Designing a minibinder against a bacterial DUF4375 protein

The target is a bacterial protein containing a DUF4375 domain, and the binder is an 89-residue helical miniprotein.

Target sequence: MNKLDAQSVIEELEAEINNGGLDQYFTNSAGDRAHQAVRALRAVRAEHTATIIERAIAKFPNALVPGERDLRLDILEDLSPHGDLFAAEDAAFLEYRDDLAGLVAAYLERT

Starting binder: QRRRRRTRAERERRREERQERENGKFKENFNQLADLFIANGNLTEDEARDFLAEFERELDEAPDPEDAFDALHALFRELIRIVQENRRR

A model of the two together, with the target as the first chain:
């Protein structure tokens, strides 16, 4: 994964969670890249945040978030019909224990 | 036991219903975050009040939260920047 893709994936994840939580993230096209987001978070050394996203992913069958959005939405309607399945992960993410902006900036400066 | 597949129209309707629920989360998330940061000493009550007032203004001025999305995200990022700066002190 190149550095600009890692930045893009993390910023998209952050924007969706800030606006409507992980439920919005997995509902929208940003969720197509959920597994890439975990890899990007670990690449920038946002380990706490990566663990949060992995806990959310683990709630999907086989810990696999479908890249195909219609299938993912069908699964979400079964798992989280009221959109509250990820409330604990949303709260943990929004504590911002990792300085995501700083970690991404440092990552982009590394060779 | 056979599970009925959703039609295209049902998927679109459910996506819209989900989006409406998720737009309400933005305000709840902001309030919860501000309360946490105040309790931890990383944000003053006056700072939280100012951010909340501007947050509400952006929501009121847009036809819906999607139209205000970039501005609301910028407010979240500014709040987080202040909190991270205060944590380093």
């Amino acid at each position: 994964m190149n550095k600009l893709d890692a930045q893009s994936v993390i910023e998209e994840l952050e924007a969706e969670i800030n606006n409507g939580g992980l439920d919005q993230y997995f509902t929208n096209s940003a969720g197509d890249r959920a597994h890439q987001a975990v890899r990007a978070l670990r690449a920038v050394r946002a380990e706490h945040t990566a663990t949060i996203i992995e806990r959310a992913i683990a709630k999907f069958p086989n810990a696999l978030v479908p890249g195909e959005r219609d299938l993912r939405l069908d699964i979400l309607e079964d798992l989280s019909p009221h959109g509250d399945l990820f409330a604990a992960e949303d709260a943990a993410f929004l504590e911002y224990r990792d300085d995501l902006a700083g970690l991404v900036a440092a990552y982009l400066e590394r060779t | 036991q056979r599970r009925r597949r959703r039609t295209r129209a049902e998927r679109e309707r459910r996506r819209e219903e989900r989006q409406e629920r998720e737009n309400g989360k933005f305000k709840e998330n902001f309030n919860q975050l501000a309360d946490l940061f105040i309790a931890n000493g990383n944000l003053t009550e006056d700072e939280a009040r100012d951010f909340l007032a501007e947050f509400e203004r952006e929501l009121d001025e847009a036809p819906d939260p999607e139209d205000a999305f970039d501005a609301l995200h910028a407010l979240f990022r500014e709040l987080i920047r202040i909190v991270q700066e205060n944590r380093r002190r």

The site is mostly helical and rich in acidic residues, spanning roughly target E11 to T27, D70 to G83 and D90 to D99. The binder meets it with its N-terminal loop and its first and third helices. Every structure and binding outcome here is a computer prediction, with nothing measured. Each step makes replacements in the binder and is compared with the current lead, the best design so far.

What does Q84N do in helix 3? Binder Q84 hydrogen-bonds to the backbone of target Y96 and rests against D99. Result: predicted affinity falls, and no reliable pose emerges. Asparagine carries the same amide on a shorter stem, so it may lack the reach.

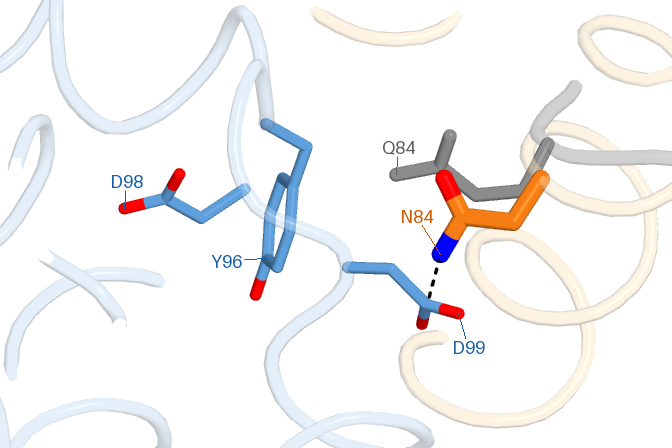
Q84N near target Y96, D98 and D99, with the old side chain gray, the new one orange and target residues blue. Only one of the repeated predictions is pictured each time, with dashes for its possible hydrogen bonds; the text goes by what most predictions agree on, which may be fewer bonds.

How does E22H fare in helix 1? Binder E22 touches target Q24 and hydrogen-bonds to its backbone, close to the like-charged D23. Result: the replacement is predicted to boost binding and joins the lead. Histidine keeps the Q24 contacts, hydrogen-bonds to D23 and lies against T27, while binder R21 and N29 gain bonds to the target backbone. Trading repulsion for a hydrogen bond is the likely reason.

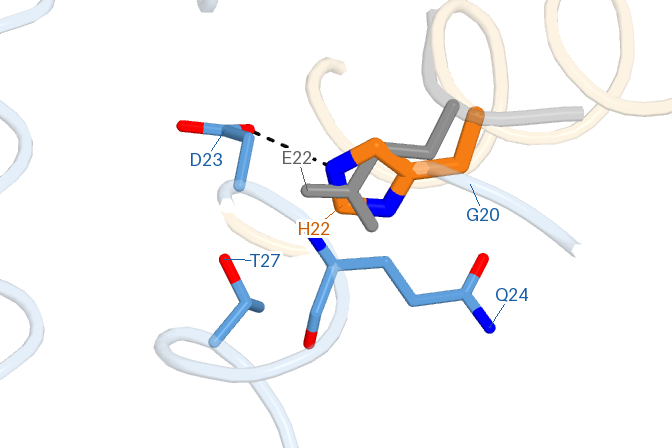
E22H with target G20, D23, Q24 and T27.

What about R3W in the N-terminal loop? In the current lead, binder R3 leans on target D78. Result: computed binding is about the same, so the lead stands. Tryptophan settles against target L71 instead, and binder R11 picks up target L73. The D78 contact seems replaceable.

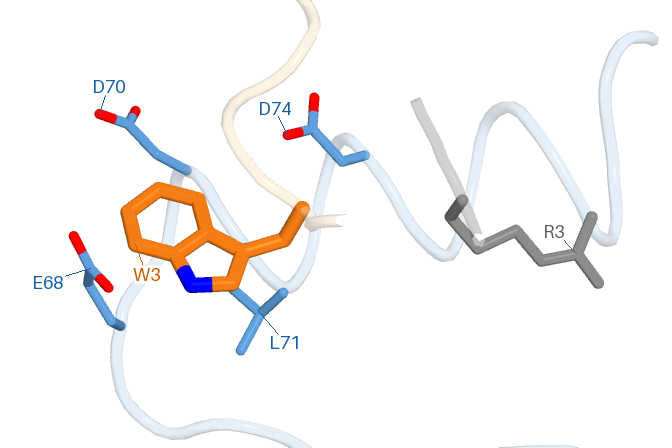
R3W, overlaid on the new pose, with target E68, D70, L71 and D74.

What happens with R3K and R6W together? Binder R3 touches target D78, while R6 forms salt bridges with D74 and D78, bonds to the D74 backbone and touches E77. Result: predicted affinity holds steady, and neither is kept. The lysine finds no lasting partner, and the tryptophan rests on D74. Exposed salt bridges on a flexible loop may be worth little.

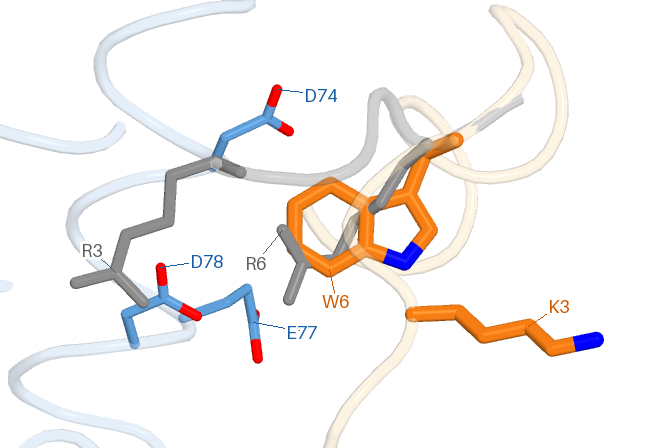
R3K and R6W with target D74, E77 and D78.

Does Q1G make a difference? Binder Q1, at the tip of the chain, has no stable contact with the target. Result: the calculation shows no real preference, and the lead is unchanged. Glycine makes no lasting contact either.

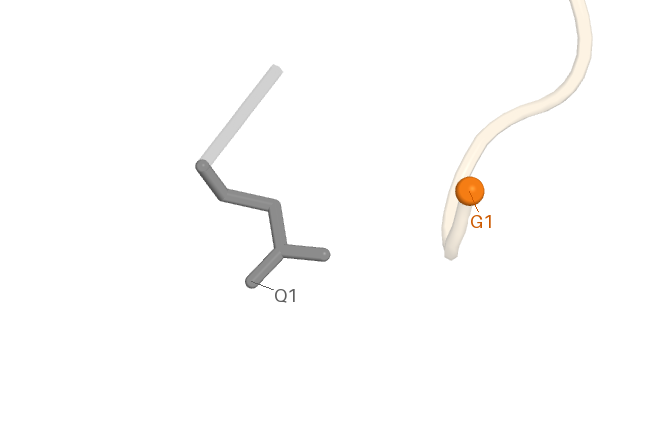
Q1G, overlaid on the new pose, with no target residue near enough to draw.

How does R21Q play out in helix 1? Binder R21 hydrogen-bonds to the backbone of target P81 and H82 and lies against H82. Result: computed binding hardly moves, so R21 stays. Glutamine retains the H82 backbone bond, suggesting that a neutral donor suffices here.

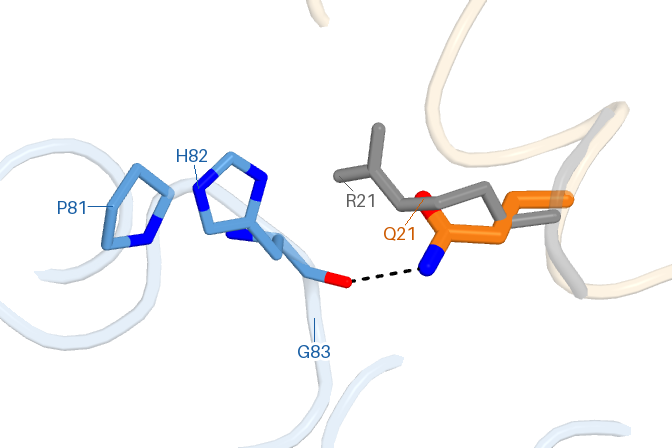
R21Q with target P81, H82 and G83.

What does R6Y do? Binder R6 is the loop arginine that engages target D74, E77 and D78. Result: predicted affinity is little changed, and the lead stands. Tyrosine keeps only the E77 contact, while binder R77 gains a salt bridge to target E14. As with tryptophan, the charge here appears dispensable.

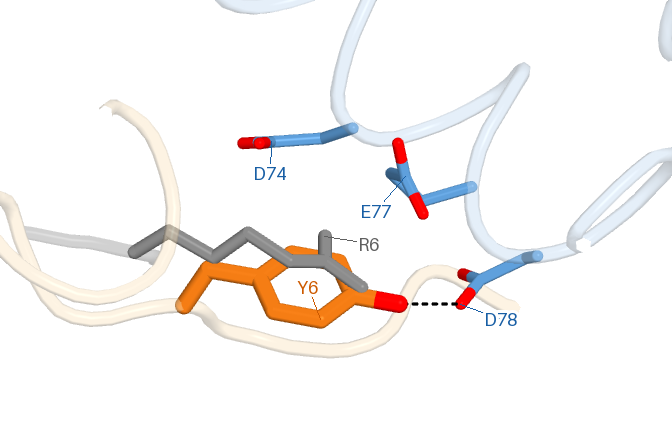
R6Y with target D74, E77 and D78.

And R18Y, in helix 1? Binder R18 forms salt bridges with target D23 and E77 and hydrogen-bonds to T27 and the S80 backbone. Result: the replacement is predicted to diminish binding sharply and is dropped. The complex has no dependable pose. Arginine probably ties these separate stretches of the target together in a way a rigid, neutral ring cannot.

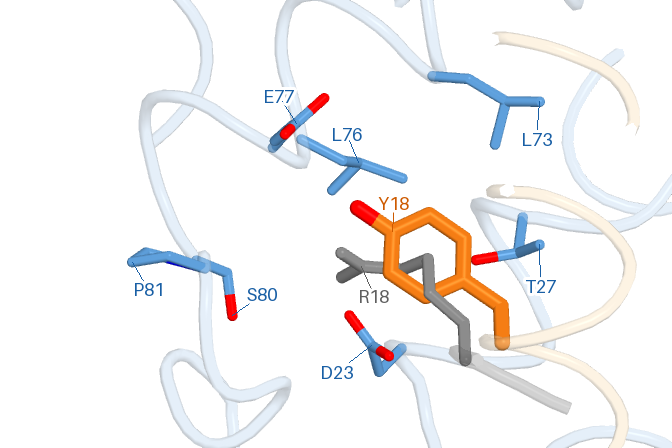
R18Y with target D23, T27, L73, L76, E77, S80 and P81.

What comes of L36V, further along helix 1? Binder L36 sits against target E95. Result: computed binding stays level, and the lead keeps its leucine. Valine still reaches E95. Binder L33 loses target L94, but binder F37 gains Y96 and binder R15 pairs with D70, so the shifts may cancel.

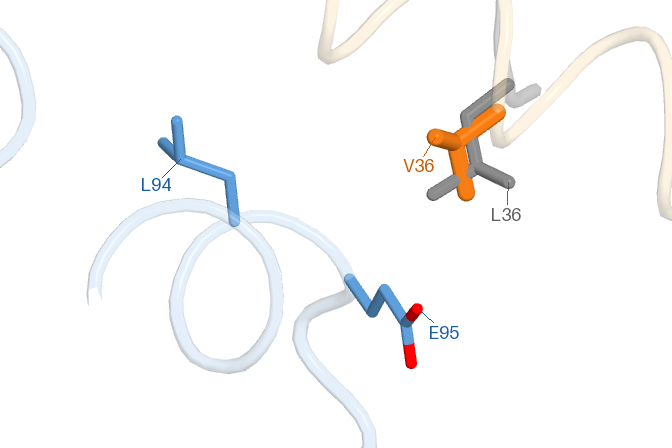
L36V with target L94 and E95.

How does H73R fare in helix 3? Binder H73 rests on target A15. Result: predicted affinity rises, and R73 enters the lead. Arginine also rests on A15, and binder F26 loses touch with target N18, so the contacts do not explain the gain. Positive charge may suit a target helix bearing E11, E12 and E14, though no new salt bridge appears.

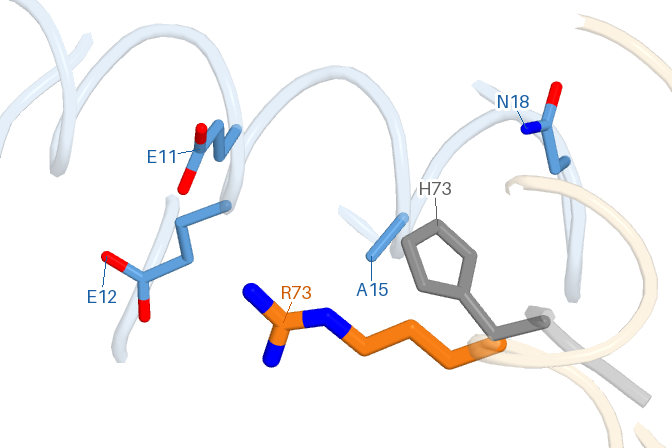
H73R with target E11, E12, A15 and N18.

What does Q84N do with H22 and R73 in place? Binder Q84 now touches target D99 and hydrogen-bonds to it. Result: it is again disfavored by the calculation and discarded. Asparagine leaves D99 for target A101, while binder F69 loses target A15 and binder F76 gains N19. Glutamine's extra length appears to matter in both settings.

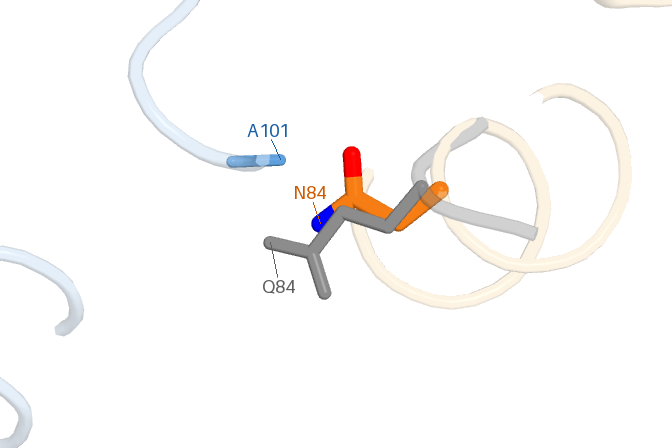
Q84N, overlaid on the new pose, with target A101.

What is the effect of F69R in helix 3? Binder F69 lies across target A15, E16 and N19. Result: computed binding goes down, so F69 stays. Arginine only grazes N19. The broad ring probably covers this patch better than a flexible charged chain, despite the nearby acid.

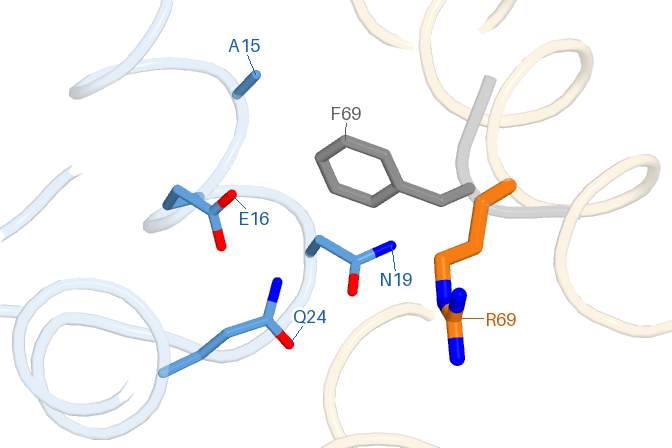
F69R with target A15, E16, N19 and Q24.

What about I80K, on the same helix? Binder I80 makes a nonpolar contact with target Y96. Result: predicted affinity falls, and the lead is retained. Lysine forms a salt bridge with target E14 instead, and binder L36 shifts from target E95 to Y96. The new charge pair apparently cannot repay the isoleucine's lost packing.

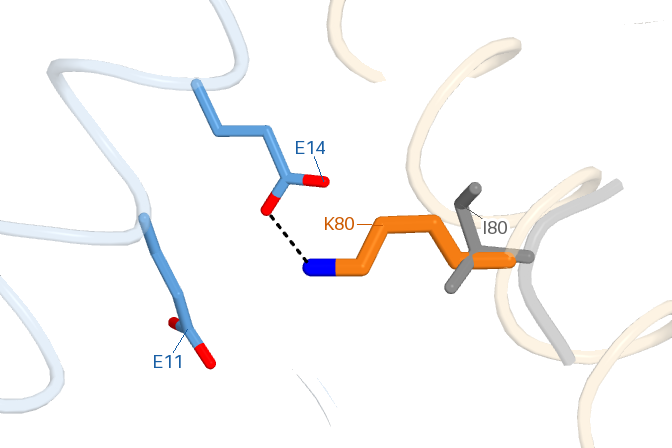
I80K, overlaid on the new pose, with target E11 and E14.

How do Q1G and F26S fare together? Binder Q1 has no lasting target contact, and F26, in helix 1, shares a backbone-to-backbone hydrogen bond with target N19. Result: the pair is favored by the calculation, and both are carried forward. Glycine remains unengaged, while serine keeps the backbone bond and nestles against N19. Binder R11 loses its bridge to target D70, and binder R18 loosens at T27 and E77. Since Q1G was neutral earlier, F26S is the likelier cause, perhaps by fitting more closely, but it is not tested alone.

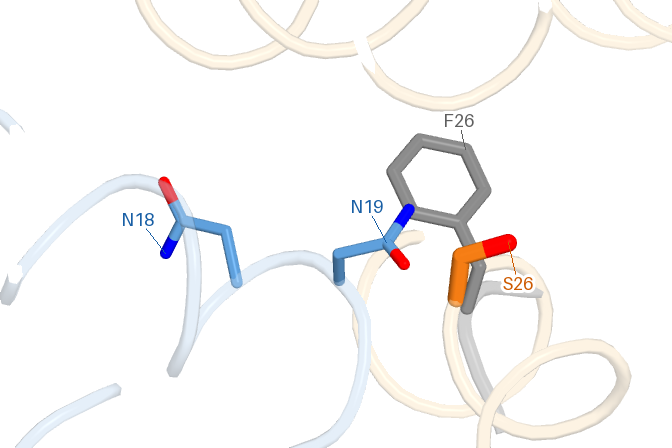
F26S with target N18 and N19.

What happens with N40Q and F76M? Binder N40, in helix 1, makes no stable target contact, and F76, in helix 3, presses against target N18. Result: computed binding goes down, and neither is kept. Glutamine stays unengaged, and methionine still meets N18. Binder K25 and S26 gain polar contacts with target D90 and N19, while binder R15 and R87 lose theirs with L73 and E95. This step cannot separate the two replacements.

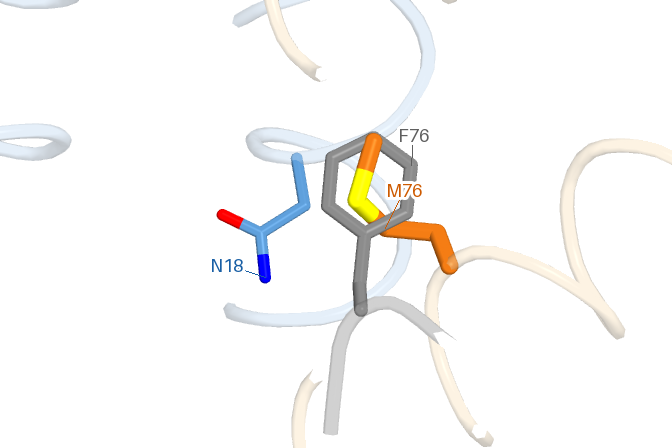
F76M, from the paired replacement, with target N18.

What does F76M do alone? The ring of binder F76 sits on target N18. Result: predicted affinity falls steeply, and F76 stays. Methionine still touches N18, and binder K25 again pairs with target D90, so the contacts do not account for the drop or for its being milder alongside N40Q. A flat ring may cover the amide, or brace the binder's helices, better than a flexible chain.

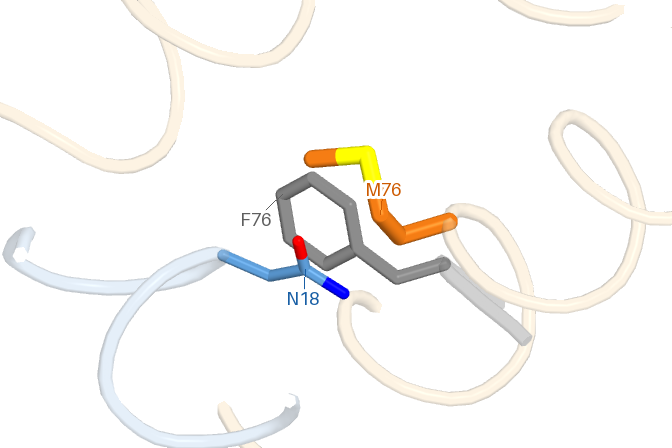
F76M alone with target N18.

The best design overall carries Q1G, E22H, F26S and H73R. It has a confidently modelled interface and is predicted to bind far better than the start.

Final binder: GRRRRRTRAERERRREERQERHNGKSKENFNQLADLFIANGNLTEDEARDFLAEFERELDEAPDPEDAFDALRALFRELIRIVQENRRR

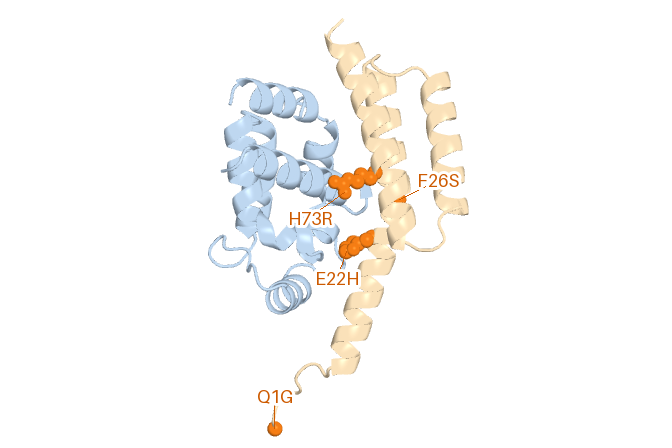
The final complex, target pale blue and binder pale orange, with side chains that differ from the start as orange spheres.

For this target, the predictions favor arginine at binder position 18, spanning target D23 and E77, and a hydrogen-bonding, non-acidic residue such as histidine at 22, beside D23. A small serine seems to suit position 26, against target N19. On helix 3, they favor phenylalanines at 69 and 76 over target A15, N18 and N19, arginine at 73, nonpolar isoleucine at 80 against Y96, and a full-length glutamine at 84 reaching Y96 and D99. Binder positions 1, 3, 6, 21 and 36 tolerate the replacements tried.

The calculations argue against an acid beside target D23, tyrosine in place of binder R18, a shorter amide at 84 and methionine at 76. Although the site is acidic, they also disfavor giving up the packing at binder 69 or 80 for a positive charge.